A phenylalanine on a strand of SPRY domain-containing SOCS box protein 3 offers a greasy foothold among charged neighbours. This protein is our target, and the binder is a nanobody. Nothing here is measured: every structure and outcome is a computed prediction.

Target: MHGHVGEHWEWDMDAKSPAARLSPCRRAVYFHTDPVLESEGTAGVRGTKGFSHGEHYWEIEFLEPPCGSSVMVGLGTKKALLHTGNYQFIDLLGMDCESWGLSYKGSVWHGGESRTYTQPFYDKSTVIGVLLNLHTGTLVFYRNGSSLGLAFSGLDQVGAPLYPLVSSTAPETELFLGLRTCQFTSLQERCLQAIAQTLGQRAAADSLPLPAALQEQLGVRWGHPSRTLLGVRT

Starting nanobody: QVQLVESGGGLVQAGGSLRLSCAASRSDLSSMIVGWYRQAPGKQRELVADIDHRGYTSYADSVKGRFTIARDNAKNTAYLQMNSLKPEDTAVYYCNAFRIRSLGDSLWGQGTQVTVSS

A model of the two together, with the target as the first chain:
Amino acid sequence: MHGHVGEHWEWDMDAKSPAARLSPCRRAVYFHTDPVLESEGTAGVRGTKGFSHGEHYWEIEFLEPPCGSSVMVGLGTKKALLHTGNYQFIDLLGMDCESWGLSYKGSVWHGGESRTYTQPFYDKSTVIGVLLNLHTGTLVFYRNGSSLGLAFSGLDQVGAPLYPLVSSTAPETELFLGLRTCQFTSLQERCLQAIAQTLGQRAAADSLPLPAALQEQLGVRWGHPSRTLLGVRT
Amino acid sequence: QVQLVESGGGLVQAGGSLRLSCAASRSDLSSMIVGWYRQAPGKQRELVADIDHRGYTSYADSVKGRFTIARDNAKNTAYLQMNSLKPEDTAVYYCNAFRIRSLGDSLWGQGTQVTVSS
């Protein structure tokens, strides 16, 4: 991801379905691998790092072709369900408002609702990227490095940290956590955006207890400014 | 039977550098995920850095910018270059290699001591 730097996190050994097993590096996850017990539902795993601001990108590699009722890549709050039993083979990520998910069958899910988003993917070594932008509140999925377009908006207004998630109903699901990167908007830009949103056009920029350079930037935002004077960041 | 052999540990002053090596005898590291872990006395073993089968590297926040992991496929060896060492880096360092697509199978070395004096 352009302009991003690496960040460290892995699958959380303490936040997973009992039906999920992790590699020693905690980057590979294997679902429904108990030699005695068969799959009785849907298993999920959460990443160790919750995101509250910035832009985050991570990649999930399908080491085996996806199969079965559901295999999903997404994210959610700490309240998101990570396991079902009683033979509930469901699209777990996005079954309620605590998570958002992309199924290998090409649908995206949130709030118990789904829509067709992309073509199904069945190939081994498929890489699904997840781009979470908490400045714009957007969620975009990538397939093998190509953007699939906007999946969801409003993620900046959730009010709780958002954690990477994966889930599967199928015993031969093997997922690998690859690239993990982030980018943050400068503190100055974030402060100016917050001030502008709070005060609107009615406050004079020069009446604020701020350094003159920041007062001038706010005045440009509230006066007759060209958008080029504010800069556009990517 | 098949083992990873760590080398390159030792005593070094703060600010100094060491390079750890992890050589494999019977396994091809180029197809594996290789990681360096460390364990200080009384603490749990923690991941320091890894390099995956696609060549992507990852670093713990405490070592980012100071440590570099690399793999030399010709020598079947992984390296951890440790620069700007701090006393907090004092630990036993372990190499681990994990076969992608192999449930539960991984290789561990015996460890090499790194001691950073102030």

Numbering is sequential along each chain, without antibody conventions. That phenylalanine is the target's F176, initially met by all three of the nanobody's binding loops, CDR1 to CDR3. Substitutions are always in the binder, and each mutant is built on and compared with the incumbent, the best design so far.

## F98D and S102F

Q: In CDR3, F98 rests against the target's S23, P24, A28 and Y30, while S102 grazes Y30. Quick sanity check on F98D with S102F: predicted gain, loss, or wash?

A: Gain, and this mutant becomes the incumbent. The binder repositions, with D98 against target C25. F102 meets the target's R21, L22 and Y30, and its backbone hydrogen-bonds to E174. The new ring plausibly supplies useful packing, though the two substitutions share the credit.

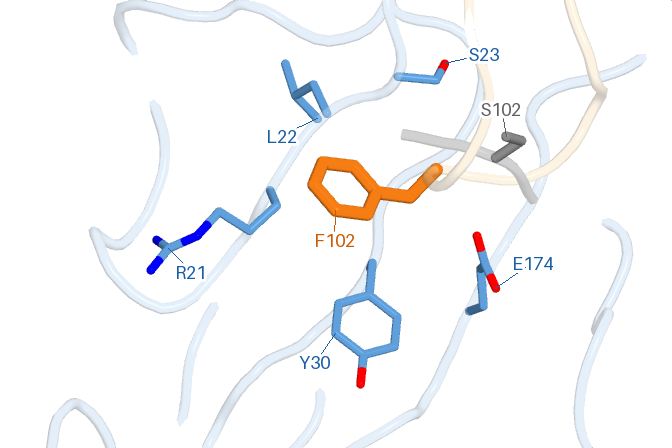
S102F, with the old binder laid onto the new pose: the old side chain is gray, the new one orange, and target R21, L22, S23, Y30 and E174 blue. In every panel, a dashed line is a polar contact in that particular model; only those that persist from model to model count as bonds in the text.

## Y56R

Q: Y56 in CDR2 lies against target L179. Does the Y56R mutant lose predicted affinity?

A: Yes, a great deal. The binder can no longer be placed reliably, so there are no new contacts to interpret. A flexible, charged arginine is probably a poor partner for leucine.

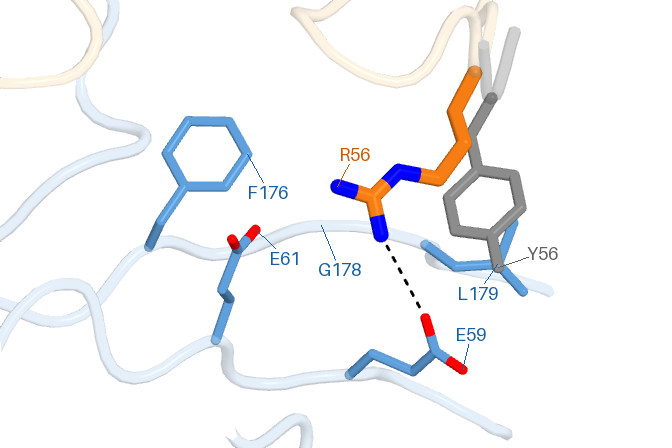
Y56R beside target E59, E61, F176 and L179.

## D50N, S58F and R101E

Q: In CDR2, D50 forms a salt bridge with target R27, and S58 hydrogen-bonds to target H8. In CDR3, R101 touches the target's L63 and pairs with E64 and E174. Weaker or stronger in the prediction: the binder with D50N, S58F and R101E?

A: Weaker. N50 has no lasting partner, F58 leans on target H8, and E101 only brushes target E174. Losing the salt bridges and putting an acid near glutamates are likely costs, though neither is isolated.

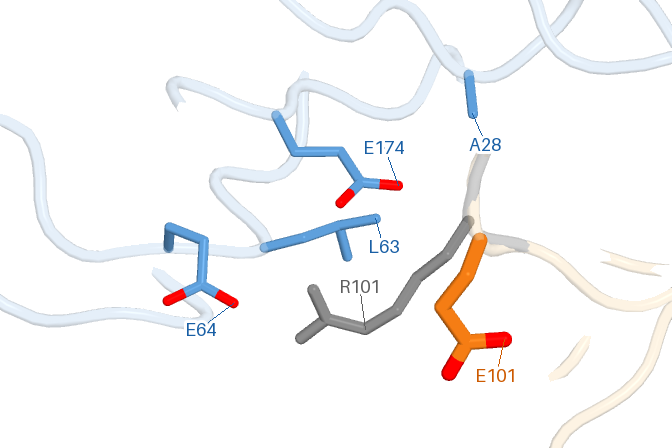
R101E with target A28, L63, E64 and E174.

## S58D

Q: The incumbent's S58 still hydrogen-bonds to target H8. Rank S58D against the incumbent: which is predicted to bind more strongly?

A: The mutant appears stronger and takes over. D58 keeps the hydrogen bond, settles against H8 and forms a salt bridge with target R180. Binder I100 also regains contact with target L63. The charge pairing may help in this setting.

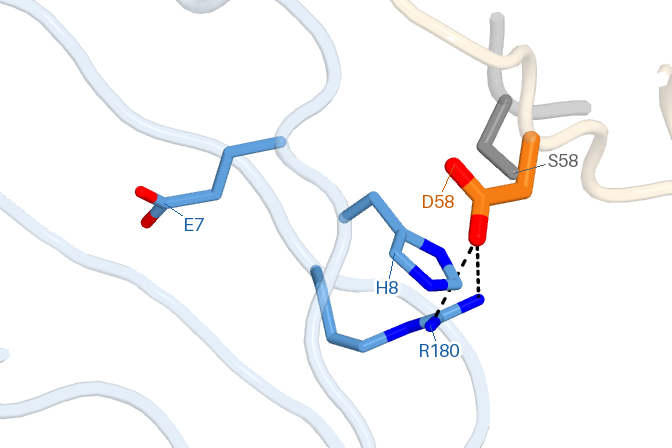
S58D with target E7, H8 and R180.

## G104E

Q: G104 in CDR3 has no consistent target contact. Is G104E predicted to be favourable or unfavourable for binding?

A: Unfavourable. E104 only skims target P24, and binder I33 picks up target C25. These contacts do not explain the loss.

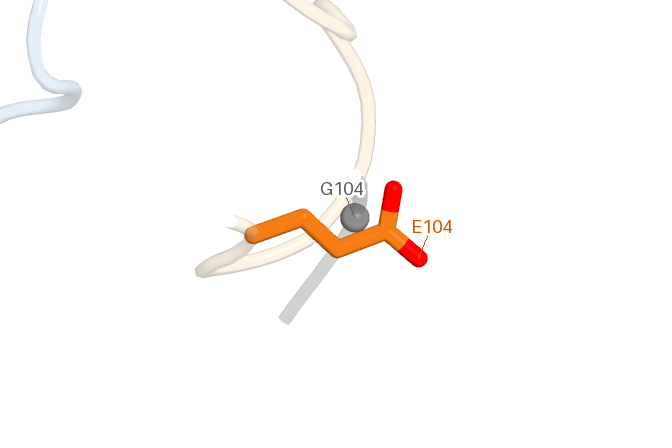
G104E, with no target residue near enough to draw.

## Y56F and D98Y

Q: Y56 sits on target L179, and D98 lightly touches the target's S23, P24 and C25. What does the prediction make of Y56F with D98Y: gain, loss, or wash?

A: A large loss. F56 keeps target L179 and Y98 presses against target P24 and C25, but binder I100 loses its backbone hydrogen bond to target Y30. The bulkier residue at 98 might disturb CDR3, or the hydroxyl at 56 might matter; this pair cannot tell us which.

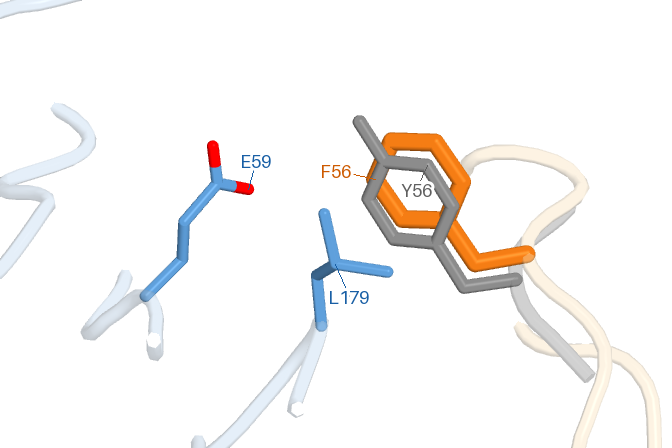
Y56F with target E59 and L179.

## I33L, G104E and S106D

Q: I33 in CDR1 contacts target R27. In CDR3, G104 has no regular partner and S106 grazes target P24. Does combining I33L, G104E and S106D cost predicted affinity?

A: No, predicted affinity rises, and all three are carried forward. L33 now meets target C25, E104 finds no stable partner, and D106 still grazes target P24. Leucine's different branching may fit better, but the contacts say little. G104E lost on its own, so either its companions outweigh it or they change its effect.

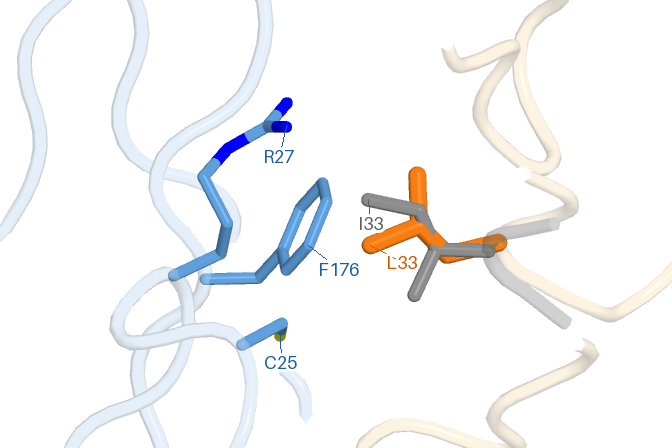
I33L with target C25, R27 and F176.

## Y59N

Q: The binder's Y59, in CDR2, only brushes target H8. Is the Y59N mutant predicted to be weaker or stronger?

A: Neither, so the incumbent stays. N59 makes the same faint contact, suggesting that the ring contributes little to this interface.

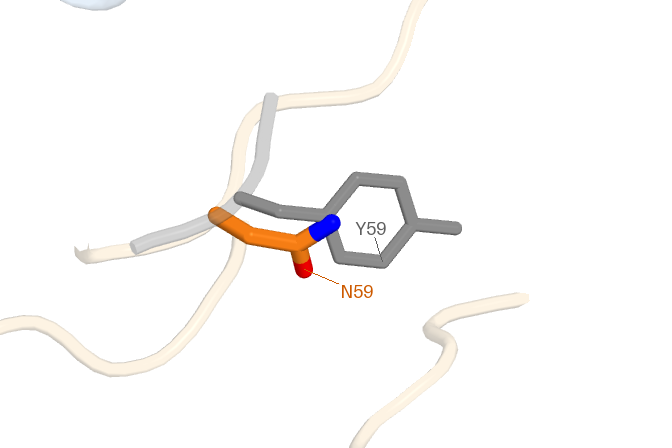
Y59N, with no target residue close enough to show.

## F102T

Q: F102 nestles against the target's R21, Y30 and T33. Which is predicted to bind more strongly, F102T or the incumbent?

A: The incumbent. T102 makes a backbone hydrogen bond to target Y30 but gives up the ring's packing. Next door, binder R101 loses its salt bridges to target E64 and E174. Threonine is probably too short to support this part of the loop against the target.

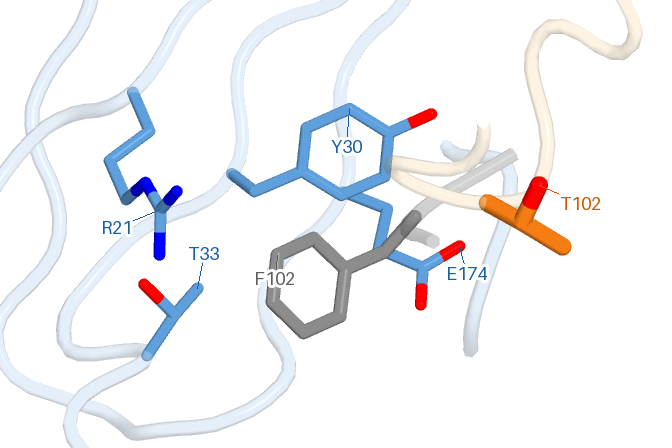
F102T with target R21, Y30, T33 and E174.

## D52S, F102L and D106G

Q: D52 in CDR2 touches target F176, F102 covers the target's R21, Y30 and T33, and D106 skims target P24. State whether D52S with F102L and D106G is predicted to be favourable or unfavourable.

A: Strongly unfavourable. The binder sits differently: S52 still meets target F176, L102 just reaches target E174, and G106 drops out of contact. Lost packing at 102 is one suspect, but the other substitutions may contribute.

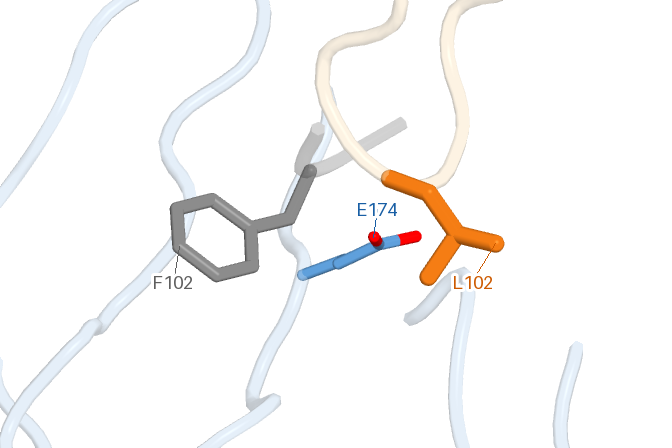
F102L near target E174, with the old binder laid onto the new pose.

## D50L, D58E and F102S

Q: D50 pairs with target R27, D58 holds target H8 and R180, and F102 lies on the target's Y30 patch. Quick check on D50L, D58E and F102S: predicted gain, loss, or wash?

A: A heavy loss. E58 bridges to the target's R27 and R180, yet L50 hardly reaches R27. S102 trades its packing for a backbone hydrogen bond to target Y30, and binder R101 lets go of target E174. The longer acid at 58 apparently cannot make up for these losses.

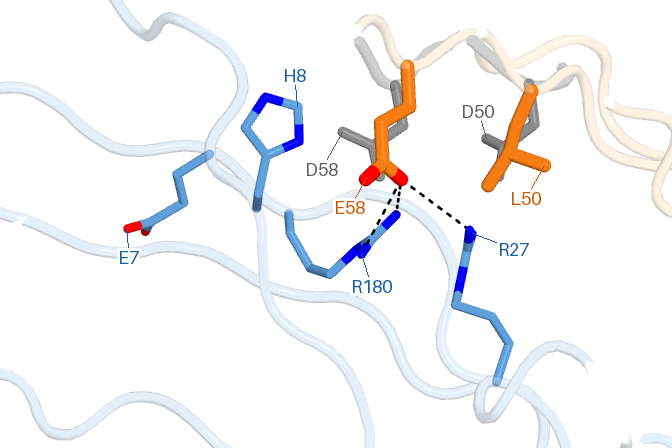
D58E and D50L with target E7, H8, R27 and R180.

## Y56S, I100Y and R101K

Q: Y56 contacts target L179. I100 touches the target's L63 and F176, with a backbone hydrogen bond to Y30, while R101 engages target L63, E64 and E174. Is affinity predicted to fall with Y56S, I100Y and R101K?

A: Yes, sharply. Y100 preserves the isoleucine's contacts, but S56 scarcely reaches target L179. K101 has a backbone hydrogen bond to target Y30 and none of the old salt bridges. Lysine keeps the charge but lacks arginine's broad hydrogen-bonding tip, which may matter alongside the missing ring at 56.

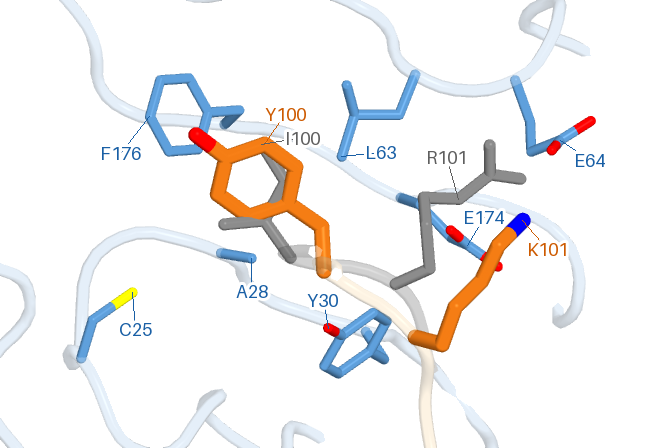
I100Y and R101K with target Y30, L63, E64, E174 and F176.

## F102R

Q: The incumbent's F102 still meets target R21, Y30 and T33. Weaker or stronger, as modelled: the binder with F102R?

A: Neither, and the incumbent keeps its place. R102 lies along the target's Y30 and E174, forms a salt bridge with E174 and hydrogen-bonds to the backbone of P171. Its long chain and new polar contacts seem to compensate for the ring, so aromaticity looks optional.

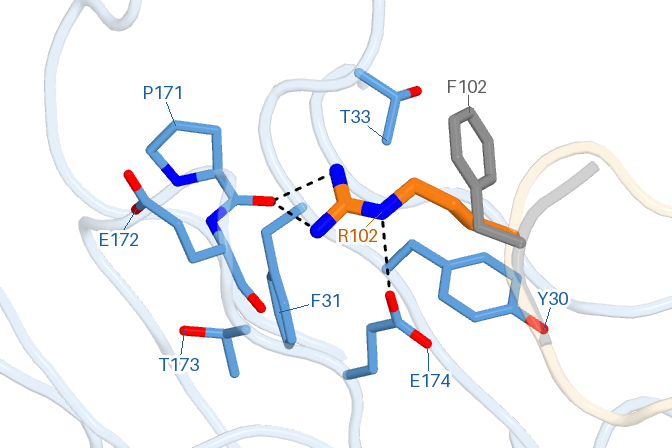
F102R with target Y30, T33, P171 and E174.

## S31N, L103P and D105N

Q: S31 in CDR1, and L103 and D105 in CDR3, all lack persistent target contacts. Rank the mutant with S31N, L103P and D105N against the incumbent: which has the higher predicted affinity?

A: The mutant, which becomes the incumbent. N31 and P103 remain unengaged, and N105 brushes target P24. Binder D98, however, now sits against the target's P24 and C25 and hydrogen-bonds to the C25 backbone. Proline may steady CDR3, but that is a guess, and no single substitution earns the credit.

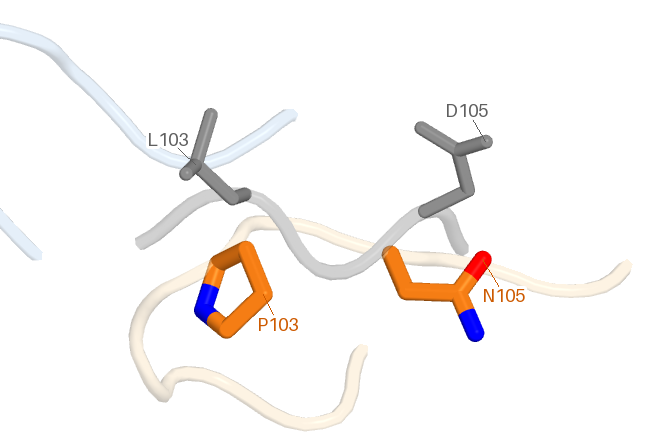
D105N and L103P, with the old binder laid onto the new pose and no target residue near enough to draw.

## D58S

Q: D58 hydrogen-bonds to target H8 and forms a salt bridge with target R180. Is D58S predicted to be favourable or unfavourable?

A: Neither; it looks neutral, and D58 stays. S58 hydrogen-bonds to target R180, while binder R54 adds contacts with the target's E61 and the backbone of S125. The earlier advantage of aspartate apparently depends on the surrounding design.

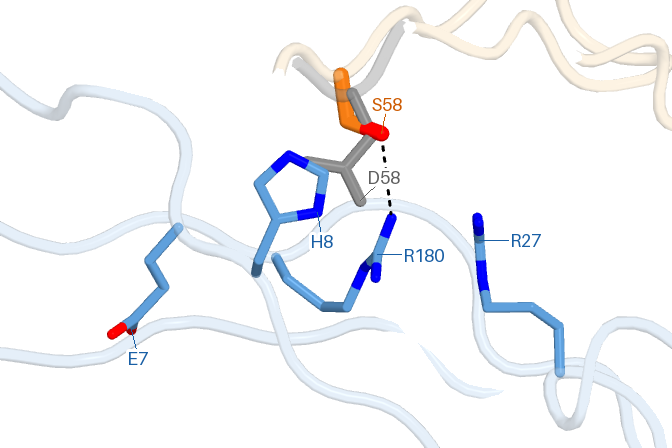
D58S with target E7, H8, R27 and R180.

## What the target wants

The best design overall carries S31N, I33L, S58D, F98D, S102F, L103P, G104E, D105N and S106D. It ranks far above the start, with a confidently predicted interface.

Final nanobody: QVQLVESGGGLVQAGGSLRLSCAASRSDLSNMLVGWYRQAPGKQRELVADIDHRGYTDYADSVKGRFTIARDNAKNTAYLQMNSLKPEDTAVYYCNADRIRFPENDLWGQGTQVTVSS

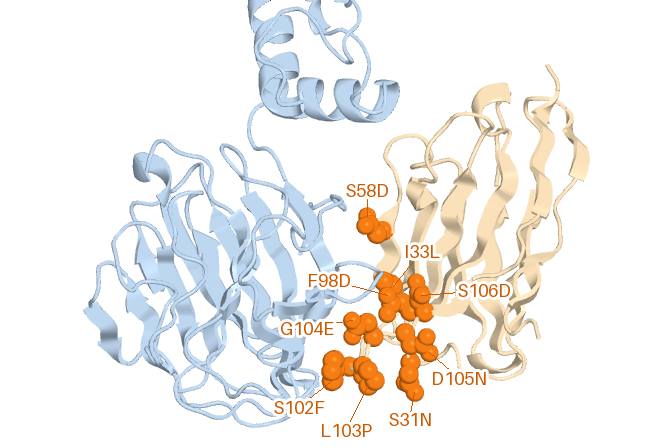
The final complex, with the target pale blue, the binder pale orange and side chains that differ from the start as orange spheres.

The predictions favor covering target F176, here with binder D52, H53 and I100, and matching the charges around it. Binder D50 pairs with target R27, R54 with target E61, R101 with target E64 and E174, and, in the final model, E104 with target R21. These pairings are not tested individually.

They also favor tyrosine at binder position 56, against target L179, and a large side chain at 102, phenylalanine or arginine, against target Y30. Position 58 suits a small polar residue, aspartate or serine, near target R180. Binder L33 and D98 fit beside target C25, while 59 tolerates losing its ring.

The clearest things to avoid are arginine at 56, threonine at 102, and G104E on its own. Every mutant that replaces D50 or R101 is also predicted to bind more weakly, although always with other substitutions present.